Designing a Minibinder for Ribonuclease VapC

The target is ribonuclease VapC from Archaea.

Target sequence: MFCLDANVWVYYLDADLPEHEDVAPQVDALLATEPLFTTTVLQMEVVHYLANTLAESGSTVGEFLSLRDTTVADLTTADVEMGADLLHEYPNAGIGGRDATVLAAMERYGIERLWTHDGAFAEVAKEEGYIVHDPTKGSVPDDLDTLDDGDSPNDG

Starting binder sequence: MSEEKREHLQRRASYIMMFIYAGNGGQISDEELKAQTLRRARRKYGKKYSEEDLRAAVEYALVKLRQ

Every structure described here, and every gain, loss or neutral effect, is a computational estimate rather than a measurement.

1. What happens if the binder changes from F to Q at position 19? The design ranks lower, and the starting sequence remains the incumbent. F19, in the binder's first helix, rests against target residues A78, E107 and R108, while the glutamine version has no reliably predicted placement. In this setting, the ring's packing may be hard to give up.

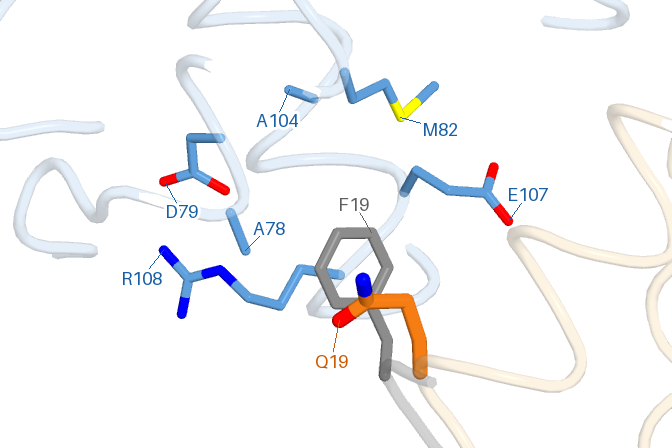
F to Q at position 19, with the old side chain gray, the new one orange, and target residues including A78, E107 and R108 blue. These views use one predicted model apiece and draw its polar contacts as dashes; a bond that most other predictions lack is treated as absent in the text.

2. How about Y to F at position 45, in the second helix, with L to M at position 54, in the third? The pair is expected to help, and this design becomes the incumbent. F45 lies against the target's E128 as tyrosine did, position 54 makes no lasting target contact either way, and the binder's K44 loses touch with target Y130. These contacts do not explain the gain.

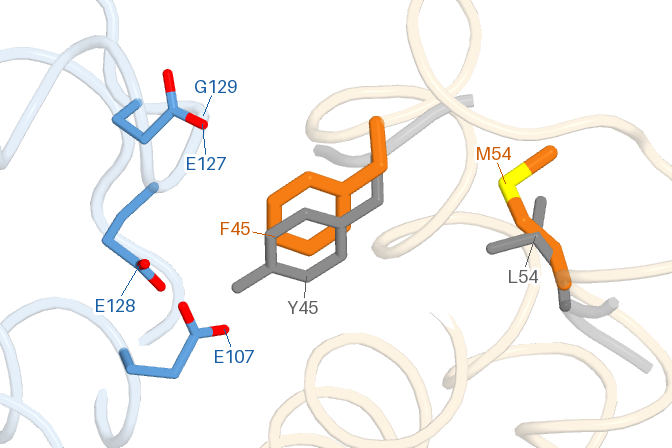
Y to F at position 45 and L to M at position 54, with target E107, E127, E128 and G129.

3. What if Y to R at position 15 accompanies F to Q at position 19, both in the first helix? The design ranks far higher, and both changes carry forward. Y15 hydrogen-bonded to target D85 and the backbone of E81. R15 keeps the packing against target M82 and D85, adds L86, and forms salt bridges with D85, E89 and E128. Q19 retains the ring's neighbors while hydrogen-bonding to target D79 and the backbone of A104. A positive charge plausibly suits this acidic patch and may let glutamine settle, though the gain belongs to the pair.

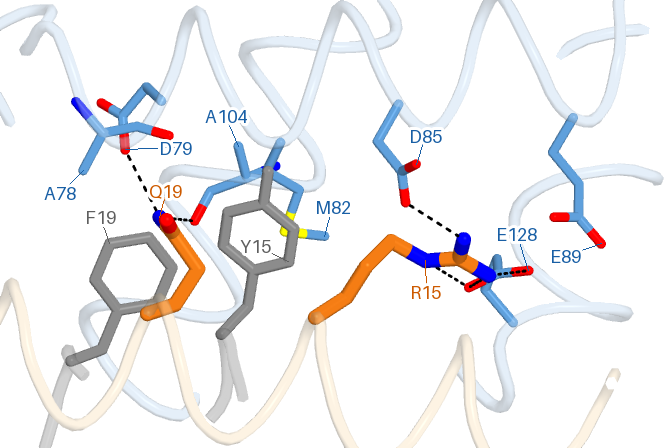
Y to R at position 15 and F to Q at position 19, with target D79, D85, E89, A104 and E128.

4. Where does R to H at position 12 lead? To a far poorer predicted binder, so the incumbent stays. From the first helix, R12 forms salt bridges with target E127 and E128 and hydrogen-bonds to the E127 backbone. Histidine, shorter and mostly uncharged, probably cannot do the same, and the binder's placement becomes uncertain.

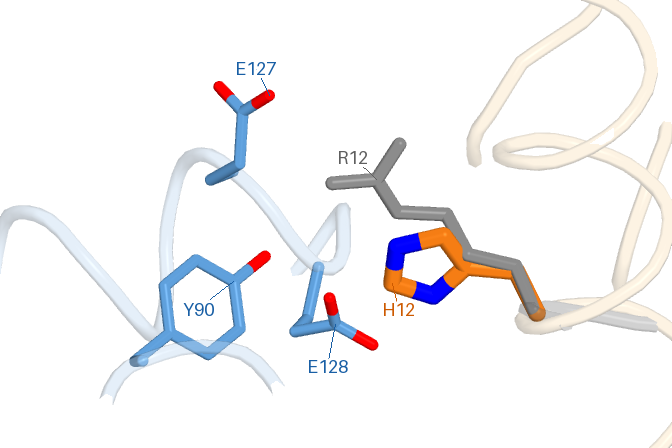
R to H at position 12, overlaid on the incumbent's pose beside target Y90, E127 and E128.

5. And R to K at position 15? This is expected to hurt greatly, and arginine stays. Lysine keeps the charge, yet no dependable complex emerges. Spanning target D85, E89 and E128 may require arginine's broad guanidinium group, which offers hydrogen bonds in several directions.

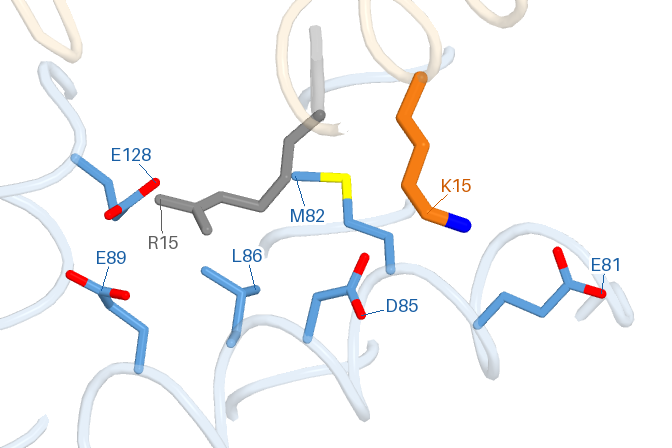
R to K at position 15, among target M82, D85, L86, E89 and E128.

6. How does F to N at position 45 fare? It ranks lower and is dropped. The ring sits against target E128 and G129, whereas asparagine finds no consistent partner, and the binder's R12 loses its salt bridge to target E127. A small polar side chain seems unable to supply the same support.

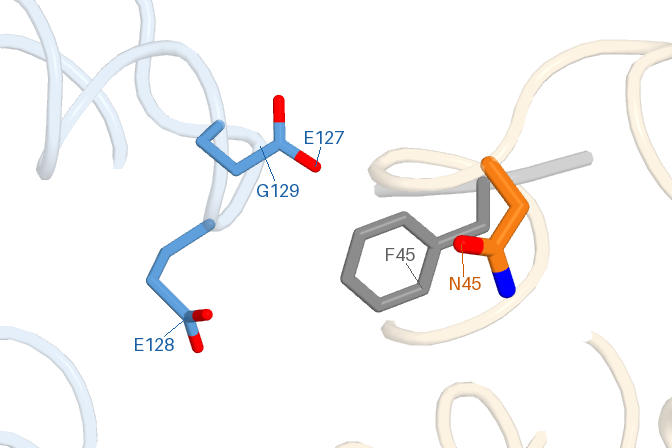
F to N at position 45, near target E127, E128 and G129.

7. What follows from Q to L at position 19? The design ranks far lower than the incumbent. Leucine still meets target M82, E107 and R108, but its hydrocarbon side chain cannot make glutamine's hydrogen bonds to D79 and the A104 backbone. With R15 present in the binder, this site appears to reward polar contacts as well as packing.

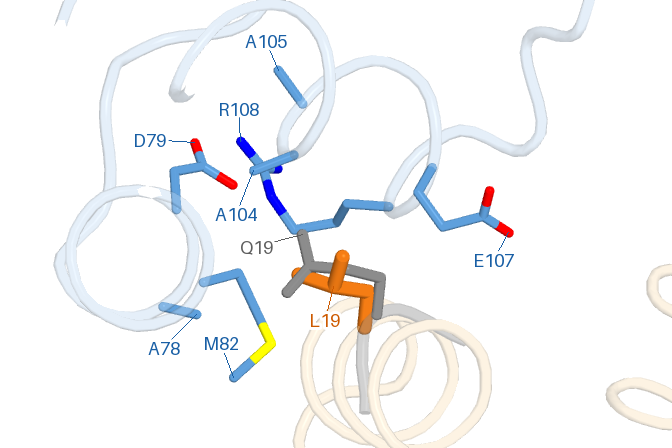
Q to L at position 19, with target D79, M82, A104, E107 and R108.

8. What does R to L at position 15 do? It gives a much poorer predicted binder and is set aside. Leucine touches target M82 and D85, but the salt bridges at this position vanish and the binder shifts. Its H8 and R11 pick up contacts with target E89 and D85, respectively, which apparently cannot replace the arginine network.

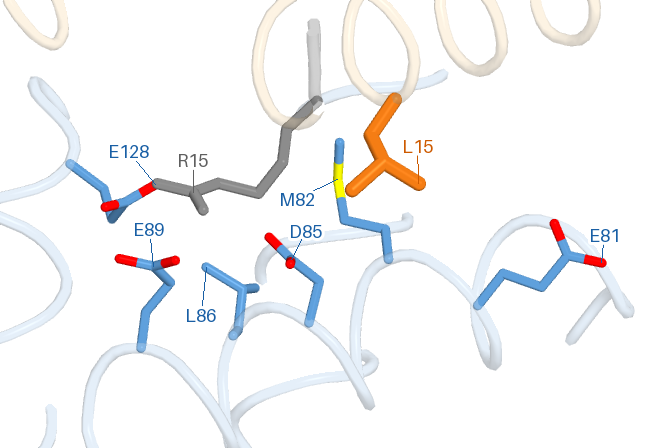
R to L at position 15, facing target M82, D85, E89 and E128.

9. How would I to R at position 16, in the first helix, compare? It is expected to hurt badly, so isoleucine stays. I16 leans on target E107, and although arginine could in principle pair with that acid, the model finds no convincing arrangement. The space may suit a compact nonpolar group better than a long charged one.

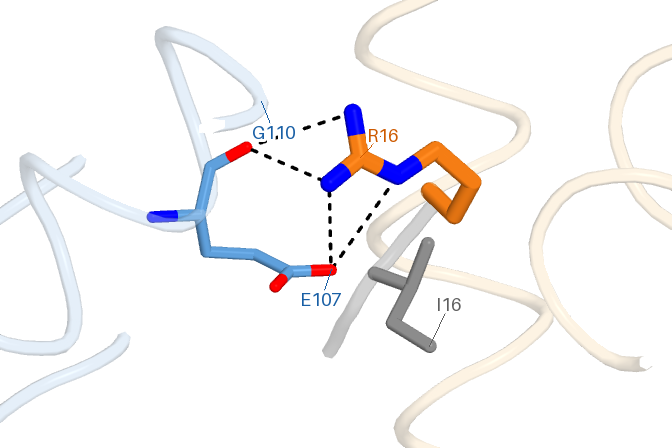
I to R at position 16, beside target E107 and G110.

10. What about R to F at position 40, in the second helix? This design ranks far lower, leaving the incumbent in place. R40 holds target E107 through both a salt bridge and a hydrogen bond to its backbone. A phenyl ring can offer neither, which may be why the complex is no longer predicted with confidence.

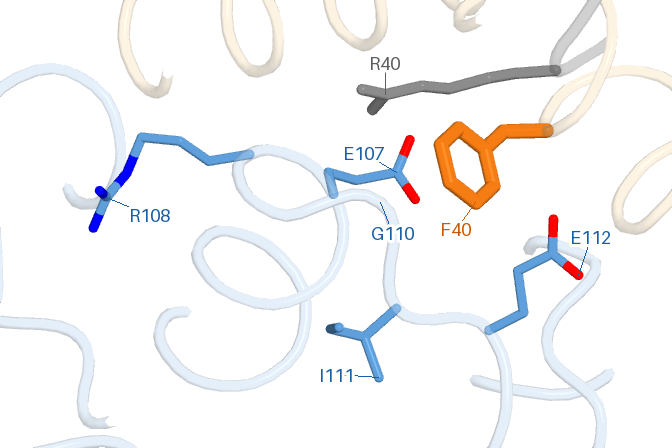
R to F at position 40, with target E107, R108 and E112.

11. What comes of K to A at position 48, also in the second helix? The result is a better predicted binder and the new incumbent. Lysine only grazes target E127, and alanine has no persistent contact. Elsewhere, the binder's H8 gains a hydrogen bond to target E89. Little seems to be sacrificed, but the local contacts leave the improvement unexplained.

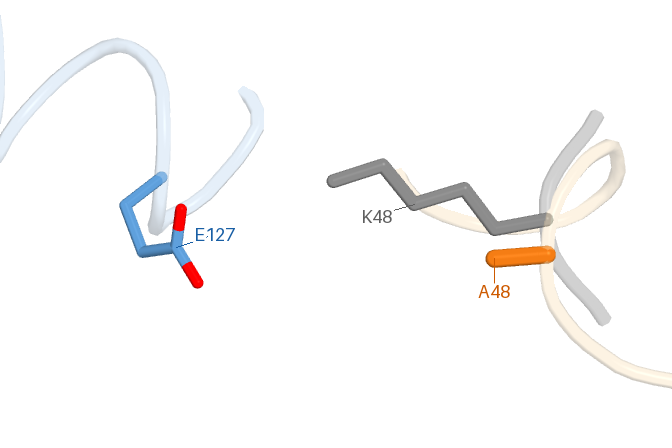
K to A at position 48, shown with target E127.

12. Which way does R to H at position 11, in the first helix, move the design? It ranks lower, and R11 is kept. Arginine's salt bridge with target E89 gives way to histidine's packing and hydrogen bond with target D85. The charged pairing is probably worth more than its replacement.

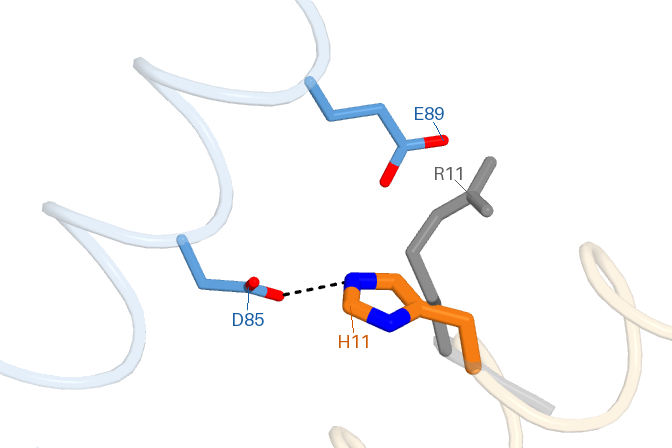
R to H at position 11, near target D85 and E89.

13. What if R to I at position 11 comes with R to A at position 40? Together they are expected to hurt severely, and neither is kept. The new side chains cannot form the arginines' salt bridges to target E89 and E107, and no trustworthy placement results. Lost charge pairing is a likely cause, though each change's share is unknown.

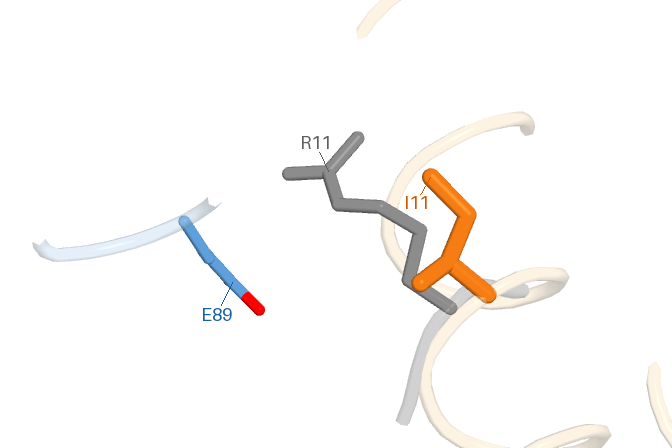
R to I at position 11, shown with target E89.

14. How do R to Q at position 43 and F to D at position 45, both in the second helix, play out? They make a far poorer predicted binder, and the incumbent stands. R43 forms a salt bridge with target E112, while glutamine merely brushes E112, G129 and I131. D45 loses the ring's contact with target E128 and may be repelled by that acid. Either change, or both, could be responsible.

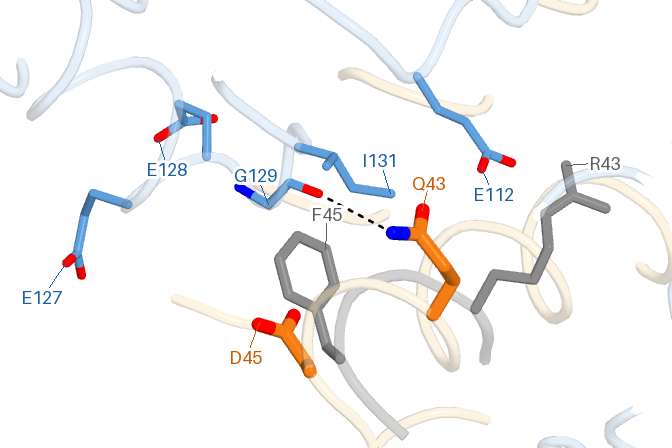
R to Q at position 43 and F to D at position 45, with target E112, E128, G129 and I131.

15. And Q to L at position 19 combined with R to K at position 40? The design ranks far lower and is discarded. In the incumbent, Q19 hydrogen-bonds to the backbone of target A78 and R40 grips target E107, but the variant's position on the target is unresolved. Leucine was already expected to hurt on its own, so this says little about lysine.

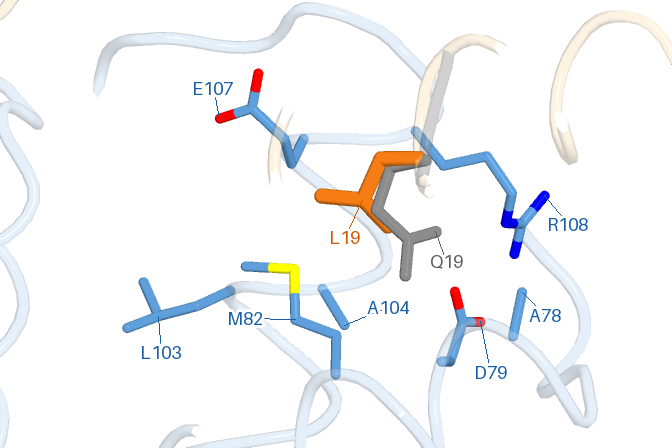
Q to L at position 19, overlaid on the incumbent's pose among target A78, M82, A104, E107 and R108.

16. What is the effect of H to K at position 8, in the first helix? It is expected to help, and the design takes over as incumbent. Histidine's hydrogen bond to target E89 is exchanged for a salt bridge with target E127. Lysine's longer reach and dependable positive charge likely suit this acidic surface.

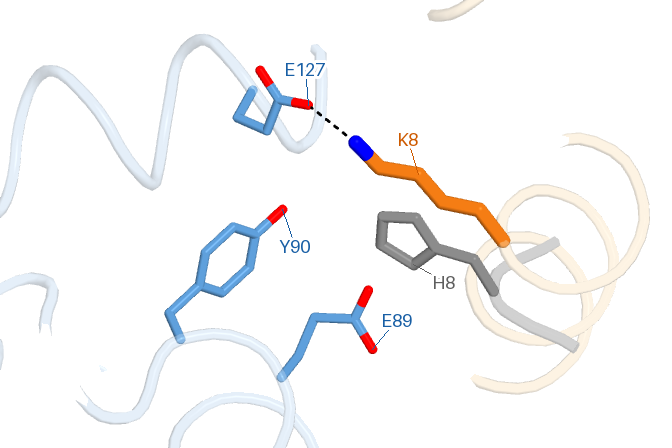
H to K at position 8, with target E89, Y90 and E127.

17. How does M to F at position 18, in the same helix, turn out? It ranks about level with the incumbent, so methionine stays. M18 lies against target E81 and M82, and F18 against A78 and E81. Meanwhile, the binder's Q19 moves its hydrogen bonding from target D79 and the A104 backbone to the A78 backbone. The exchanges seem roughly to cancel.

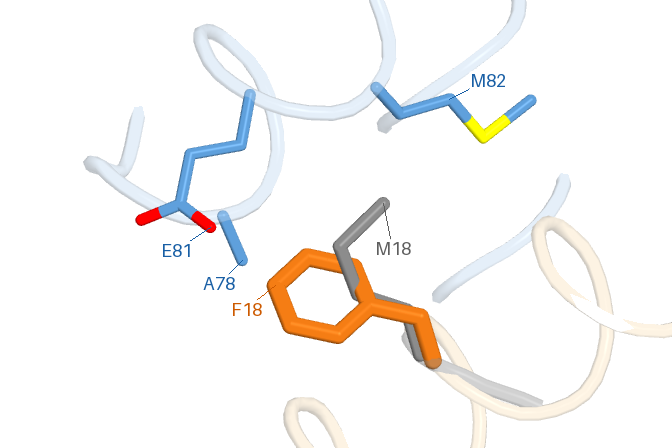
M to F at position 18, beside target A78, E81 and M82.

The best design overall is design 16, a far better predicted binder than the start, with a confidently modelled interface. It carries H to K at position 8, Y to R at position 15, F to Q at position 19, Y to F at position 45, K to A at position 48 and L to M at position 54.

Final binder sequence: MSEEKREKLQRRASRIMMQIYAGNGGQISDEELKAQTLRRARRKFGKAYSEEDMRAAVEYALVKLRQ

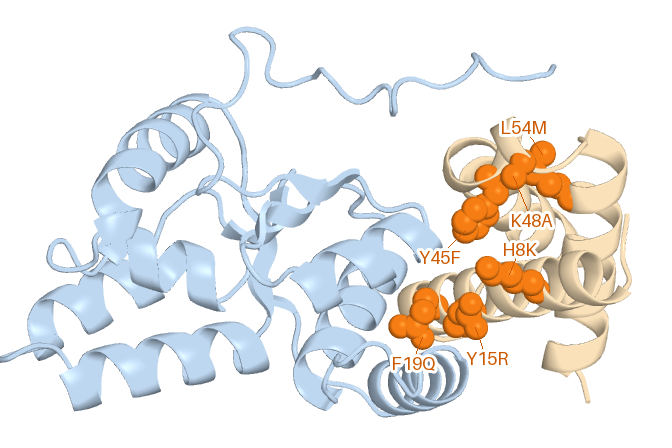
The whole final complex, with the target pale blue, the binder pale orange, and side chains that differ from the start as orange spheres.

So what does this target want from a binder? The predictions favor well-placed positive charges facing its acidic surface. On the binder's first helix, that means arginine at 15 for target D85, E89 and E128, arginine at 12 for E127 and E128, arginine at 11 for E89, and lysine at 8 for E127. On the second helix, they favor arginine at 40 for target E107. The binder's R43 and K44 also pair with target E112 and E107, respectively, though neither is tested alone.

Among those charges, the predictions prefer a compact isoleucine at binder position 16, an aromatic ring at 45 and, alongside R15, a hydrogen-bonding glutamine at 19. Position 18 accepts methionine or phenylalanine, and 48 needs no charge. They disfavor replacing the interface arginines, even with lysine at 15, as well as leucine at 19 and a small polar residue at 45. Nor do they reward positive charge everywhere: arginine at 16 is expected to hurt despite the acid beside it.